The target is retinol binding protein 1a, a member of a family of retinol carriers. The site is a largely hydrophobic patch formed by a short helix and the loops beside it.

Target sequence: MSPVDMNGYWKMTSNENFDEYMEALDVNVVIRKIASYLILDKEIVQNGDHLYIKTLTTFRNYDMEFDVGKEFEEDLVGVDDRKCMTTVNWEEDKLVCVQKGEKEGRGWTQWVKGDELHVEMRVCGVVCKQVFKRQVFD

Starting binder, a minibinder of 69 residues: GYSRREVEEFRRELAEMERAAREIKREKGDASDLYFIYDIARRIYREGGDADLFRKFYRLFMELVEEKR

Every structure and binding effect here is computed; nothing has been measured.

At the start, the binder's second helix sets F36, I37 and I40 around target I34, while R43 hydrogen-bonds to the target loop carrying T58 and F59. Its third helix places L53, K56 and F57 against target Y37, L60 against target K33, and L64 against target V30. Edits always refer to the binder, and each variant is built from and compared with the baseline, the best design so far.

Would the F36K, R43E variant hurt the binder's grip on the target?

Prediction: Yes, it would weaken binding. In the baseline, F36 rests on target I31 and I34, and R43 hydrogen-bonds to the backbone of target T58 and F59. The variant has no reliable bound structure. Lysine brings charge to a greasy spot and glutamate cannot donate arginine's hydrogen bonds, so either edit could be responsible.

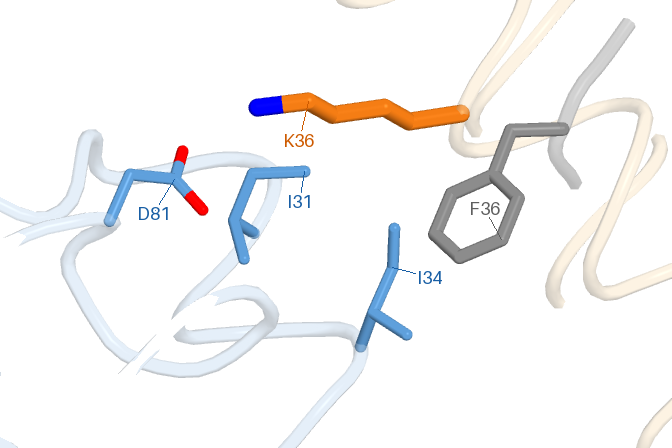
F36K near target I31, I34 and D81, with the old side chain gray, the new one orange and target residues blue. In every panel, a dashed line is a polar contact in that particular model; the description keeps to bonds found in a majority of the models.

Which better describes the I37L, F57Y variant: a stronger binder than the baseline, or a weaker one?

Prediction: A much weaker one. Binder I37 touches target I34, and binder F57 lies among target I34, Y37 and L38. Neither replacement can be placed with confidence. Burying a hydroxyl may be costly, but that effect cannot be separated from leucine's different branching.

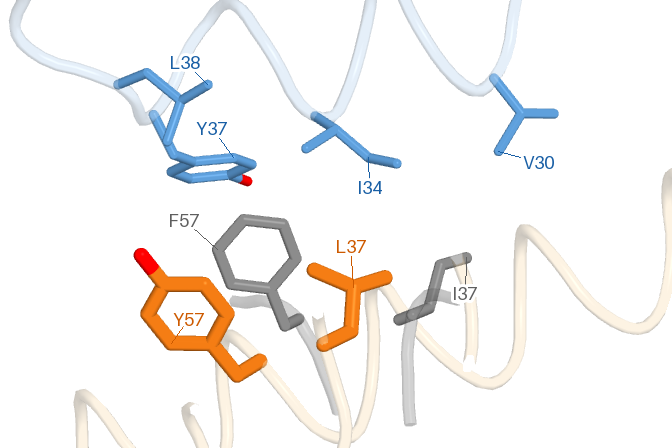
I37L and F57Y beside target V30, I34, Y37 and L38.

Does F36L make this design a weaker binder of the target?

Prediction: No, a far stronger one. Phenylalanine contacts target I31 and I34; leucine keeps I34 and trades I31 for target F59. The smaller hydrophobic side chain may fit better between the target's helix and loop, even though binder R43 loses its hydrogen bond to the F59 backbone. F36L is carried forward.

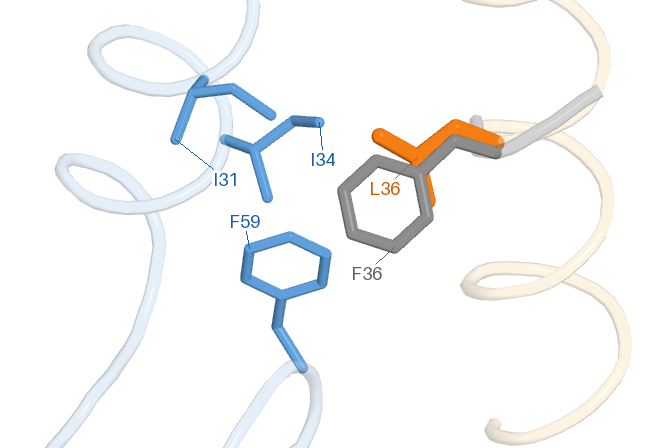
F36L with target I31, I34 and F59.

Is it true, as my colleague thinks, that the F57Y, L60I variant binds more poorly than the baseline?

Prediction: Yes, far more poorly. Binder Y57 still touches target I34 and gains a hydrogen bond to its backbone, but gives up phenylalanine's contacts with target Y37 and L38. Binder position 60 shifts from target K33 to Y37. The new bond apparently cannot repay the packing disturbed by this pair.

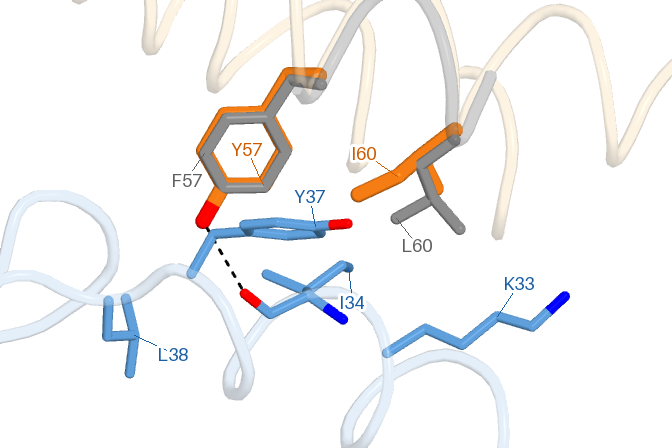
F57Y and L60I among target K33, I34, Y37 and L38.

Are D33Y and L60Y tolerated together without loss of affinity?

Prediction: Yes, and affinity even improves. Binder D33 touches only target V30, whereas Y33 covers target N28, V30 and I31 and hydrogen-bonds to N28. Binder Y60 keeps leucine's contact with target K33 and adds V30. The rings plausibly bury more of the target helix, though neither can take sole credit. Both join F36L in the baseline.

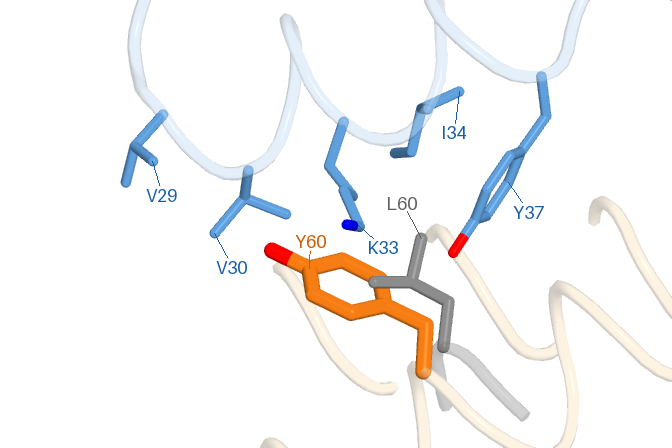
L60Y with target V29, V30, K33, I34 and Y37.

Does Y33V with I40A help or hurt?

Prediction: It hurts badly. Valine cannot supply the hydrogen bond that Y33 makes to target N28, and alanine has little of the bulk that I40 sets against target I34 and F59. No dependable complex emerges, so an underfilled interface is only an inference.

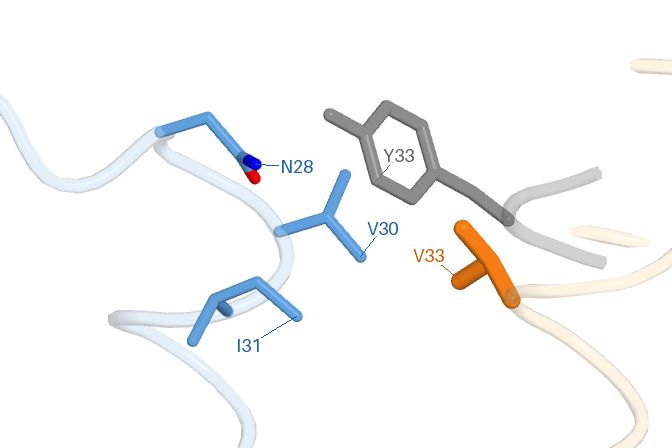
Y33V beside target N28, V30 and I31.

Would the Y33I, L53W variant loosen the binder's hold on the target?

Prediction: Yes, severely. The baseline has Y33 over target N28, V30 and I31, and L53 against target Y37. How the variant docks is uncertain. Isoleucine lacks tyrosine's reach and polar tip, while tryptophan may be too large for the space beside target Y37.

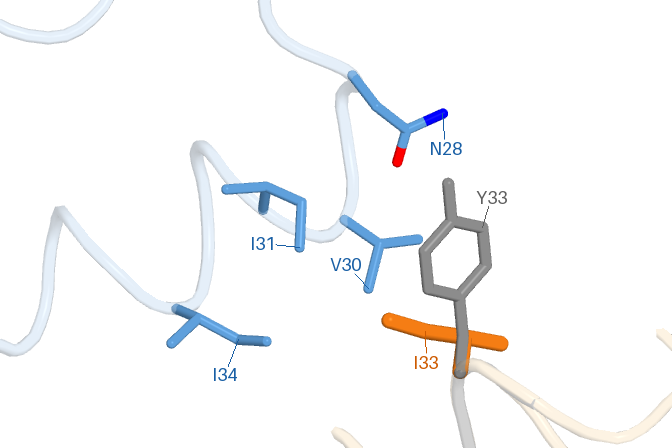
Y33I, laid onto the baseline's pose, with target N28, V30, I31 and I34.

Is the L53I, K56Y variant better described as stronger than the baseline, or weaker?

Prediction: Weaker by a wide margin. Binder L53 and K56 both lean on target Y37, and their replacements have no trustworthy placement. Branching closer to the backbone at one position and adding a rigid ring at the other may spoil the seat for that tyrosine.

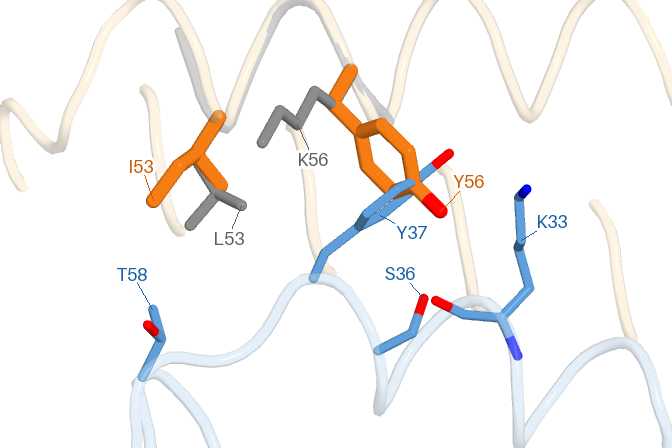
L53I and K56Y, laid onto the baseline's pose, near target K33, S36, Y37 and T58.

Does F57L make this design a weaker binder?

Prediction: Yes, much weaker. In this baseline F57 presses against target I34 and Y37, which leucine only grazes. Binder I44 picks up target T58 and binder L53 picks up target L38, but these gains do not compensate. With its present neighbours, the smaller side chain probably leaves a hollow.

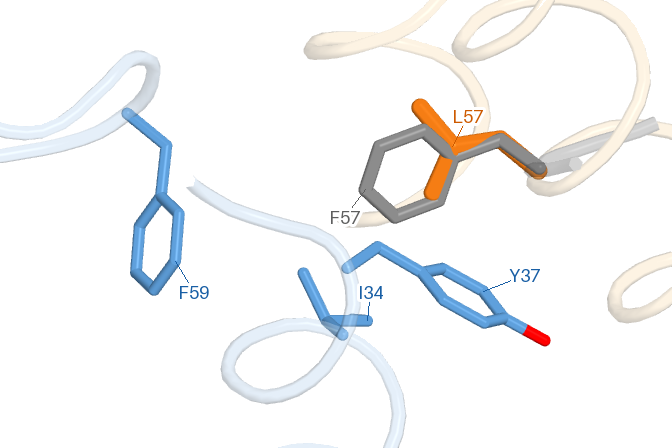
F57L with target I34, Y37 and F59.

My colleague suspects that the I40W, Y60F variant binds more poorly than the baseline; is that so?

Prediction: Yes, and the loss is large. Binder W40 retains target I34 and F59 and adds L38, while binder F60 keeps target V30 and K33. Binder I37 and I44 even gain target V30 and F59, respectively. These contacts do not explain the result; crowding by tryptophan and the missing hydroxyl are both candidates.

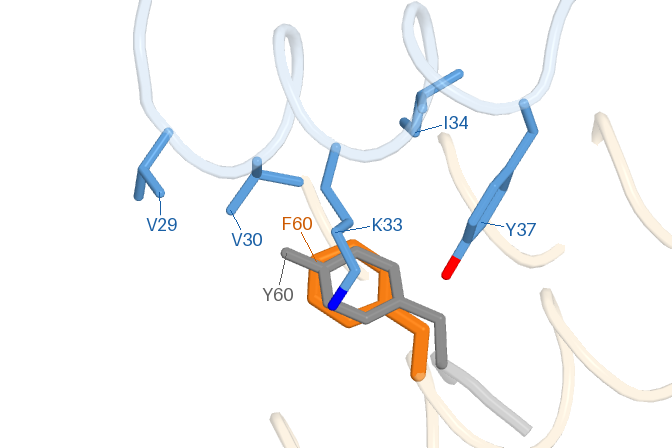
Y60F beside target V29, V30, K33, I34 and Y37.

Is Y33E tolerated without loss of affinity?

Prediction: Yes, with affinity about unchanged. Glutamate keeps target V30 but loses target I31 and N28, including the hydrogen bond, so that bond seems dispensable. A long, flexible side chain may touch V30 while leaving its charge in water. With no clear gain, the baseline keeps Y33.

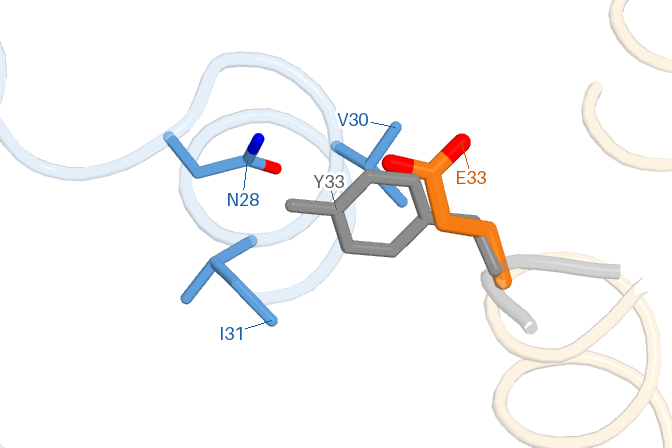
Y33E with target N28, V30 and I31.

Does Y33V alone help or hurt?

Prediction: It hurts greatly. Like glutamate, valine keeps only target V30 from tyrosine's contacts, so losing the others cannot be the whole explanation. Here binder L64 also parts from target V30. Valine is short, branches next to the backbone and suits helices poorly, which may shift how the binder sits.

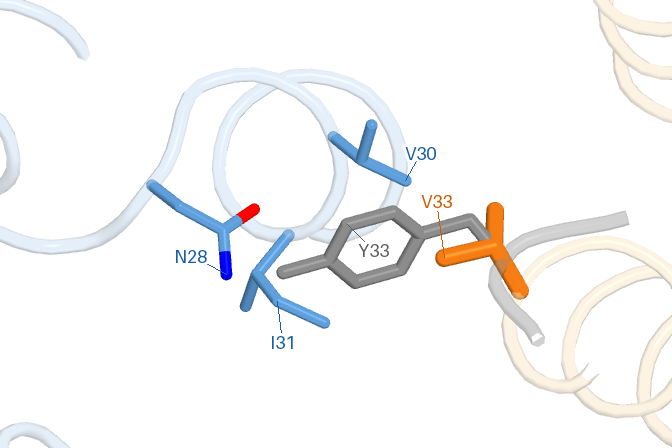
Y33V near target N28, V30 and I31.

Would the K56N, Y60F variant hurt the binder's grip?

Prediction: Yes, binding would weaken. Binder N56 still meets target Y37, and F60 still meets target V30 and K33, but binder L64 loses target V30. Lysine's length or tyrosine's hydroxyl may help position the third helix; the pair does not tell us which.

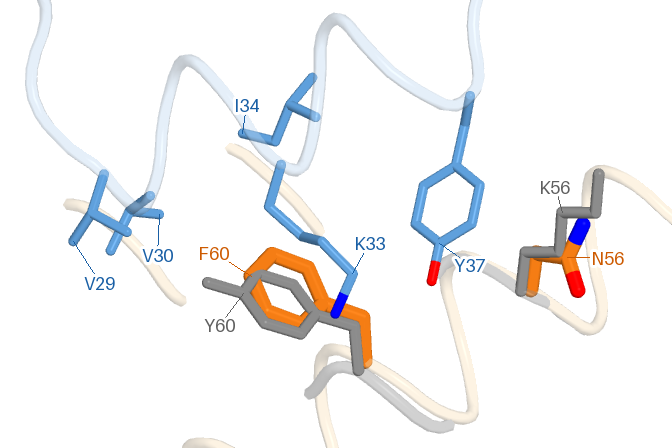
K56N and Y60F with target V29, V30, K33, I34 and Y37.

Which describes the Y33V, L36Y variant: stronger than the baseline, or weaker?

Prediction: Far weaker. The edits replace the ring covering target N28, V30 and I31 and the leucine resting on target I34, and no convincing complex results. Tyrosine may crowd binder position 36, but Y33V is already very damaging alone, so little can be concluded about L36Y.

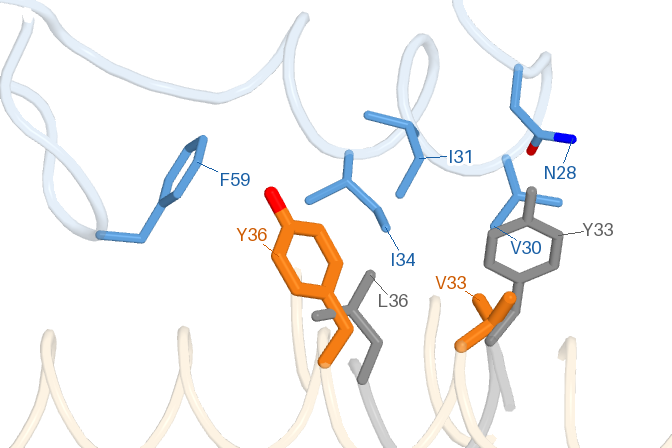
Y33V and L36Y beside target N28, V30, I31, I34 and F59.

Do I40F and Y60L together make this design a weaker binder?

Prediction: Yes, weaker. Binder F40 touches target I34 and F59, just as isoleucine does. Binder L60 keeps target K33 but exchanges V30 for Y37. Reduced cover over target V30 is a plausible cost, although the two edits are not separated here.

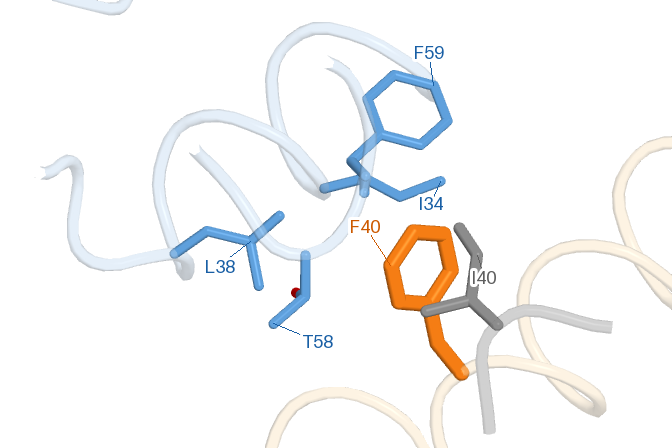
I40F among target I34, L38, T58 and F59.

Is it true, as my colleague expects, that the R43F, L64E variant binds less well than the baseline?

Prediction: Yes, far less well. In this baseline R43 only brushes target T58 and F59, and L64 lies against target V30. The variant's binding mode is unresolved. Glutamate may be a poor substitute for leucine's hydrophobic contact, and phenylalanine offers the loop backbone no side-chain hydrogen bond.

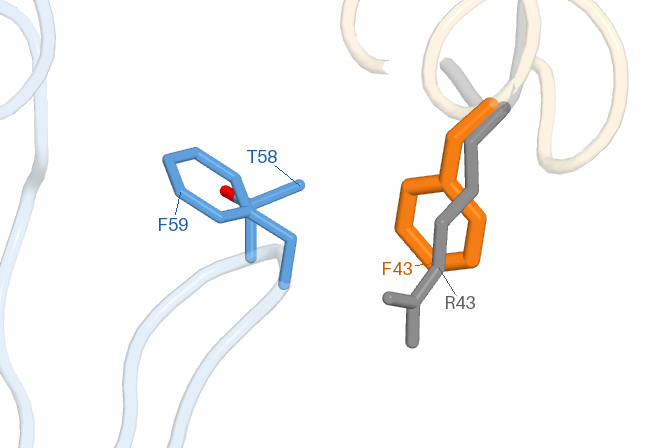
R43F, laid onto the baseline's pose, with target T58 and F59.

Can the binder take I40E and F57Y without losing affinity?

Prediction: No, much affinity is lost. Binder I40 contacts target I34 and F59, and binder F57 contacts target I34 and Y37. The new side chains cannot be located reliably, but both bring polar groups to the hydrophobic centre, where shedding their water is likely to be expensive.

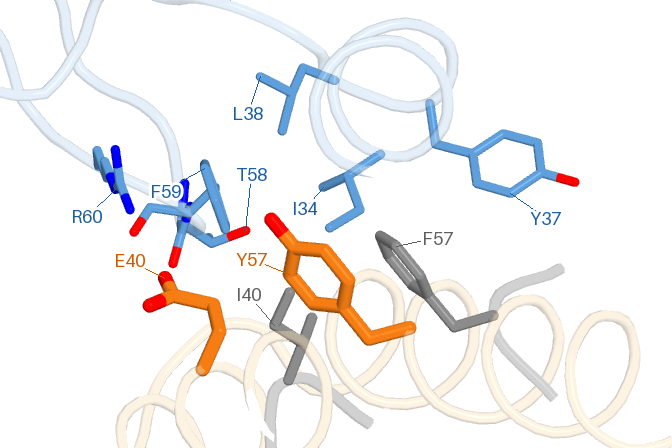
I40E and F57Y near target I34, Y37, L38, T58, F59 and R60.

Does R43F with K56S help or hurt?

Prediction: It hurts a great deal. Binder R43 skims target T58 and F59, while binder K56 rests on target Y37. Serine may be too short to reach that ring, and both edits remove a positive charge. Without a credible bound structure, the cause stays open.

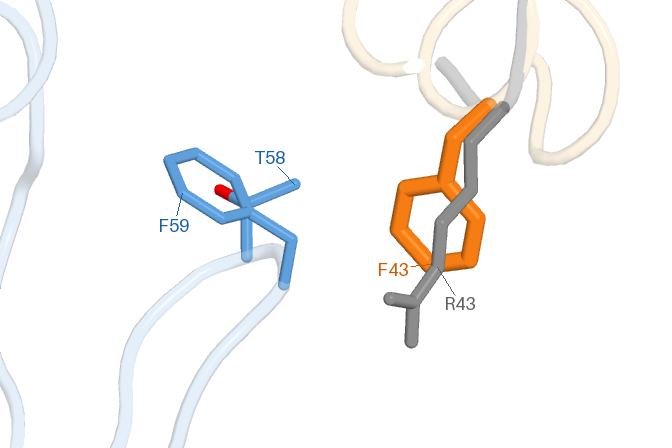
R43F beside target T58 and F59, with the variant laid onto the baseline's pose.

Would the I40F, F57L variant hurt the binder's grip on the target?

Prediction: No, it would improve it. Binder F40 keeps isoleucine's contacts with target I34 and F59 and extends to L38 and T58, while binder L57 releases target I34 and keeps Y37. Around them, binder L36 moves from target I34 to I31, binder I37 moves from target I34 to V30, L53 gains target L38, and L64 loses target V30.

F57L alone is predicted to be very harmful on this same baseline, so I40F rescues it. The likely reason is that a ring on the second helix fills space vacated on the third. Both edits are kept.

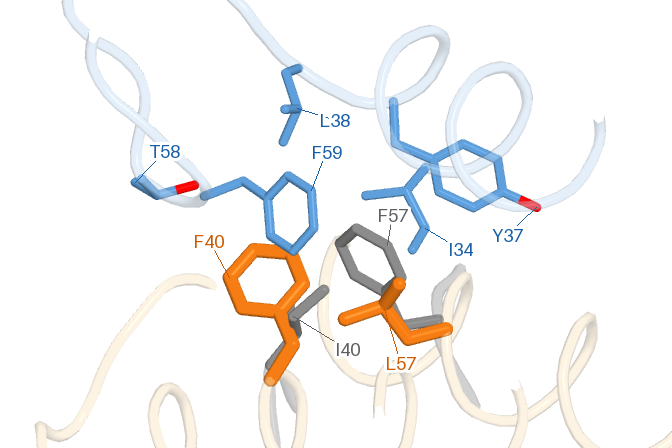
I40F and F57L with target I34, Y37, L38, T58 and F59.

This variant is the best design overall. It carries D33Y, F36L, I40F, F57L and L60Y, has a confidently modelled interface, and is predicted to bind far better than the start.

Final sequence: GYSRREVEEFRRELAEMERAAREIKREKGDASYLYLIYDFARRIYREGGDADLFRKLYRYFMELVEEKR

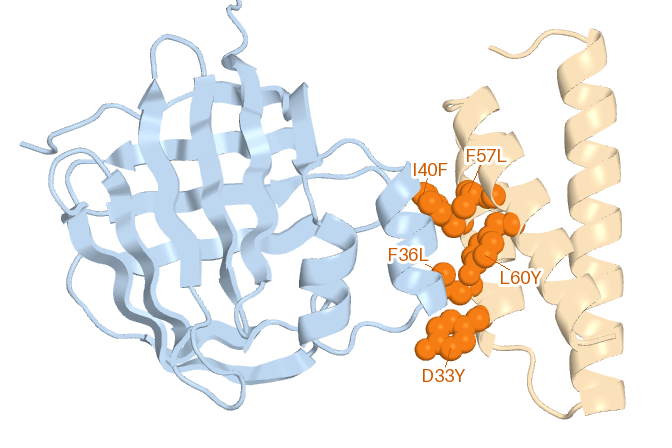
The whole final complex, with the target pale blue, the binder pale orange and side chains that differ from the start as orange spheres.

What, then, does this target want from a binder? The predictions favor a closely fitted hydrophobic centre. Binder F40 spans target I34, L38, T58 and F59, with L36 on target I31 and F59 and L57 on target Y37. Leucine is favored over phenylalanine at binder position 36. Positions 40 and 57 are best chosen together: a phenylalanine at either can serve, with F40 and L57 the preferred arrangement.

Around that centre, the predictions favor long side chains that cover the target helix. Binder Y33 lies over target N28, V30 and I31, though glutamate does about as well there. Binder Y60 covers target V30, K33 and Y37, and binder I37 adds to the cover on V30. Binder L53 and K56 flank target Y37, while R43 hydrogen-bonds to the backbone of target T58 and F59. Support for keeping I37, R43, L53, K56 and Y60 comes only from paired edits, so it is less certain.

The predictions disfavor valine at binder position 33 and shrinking position 57 without enlarging 40. They also disfavor the combinations that put charge or a hydroxyl at 36, 40 or 57, alanine at 40, tryptophan at 40 or 53, or phenylalanine at 43. An added contact or hydrogen bond does not ensure better predicted binding; what the predictions appear to favor most is neighbouring side chains whose sizes complement each other.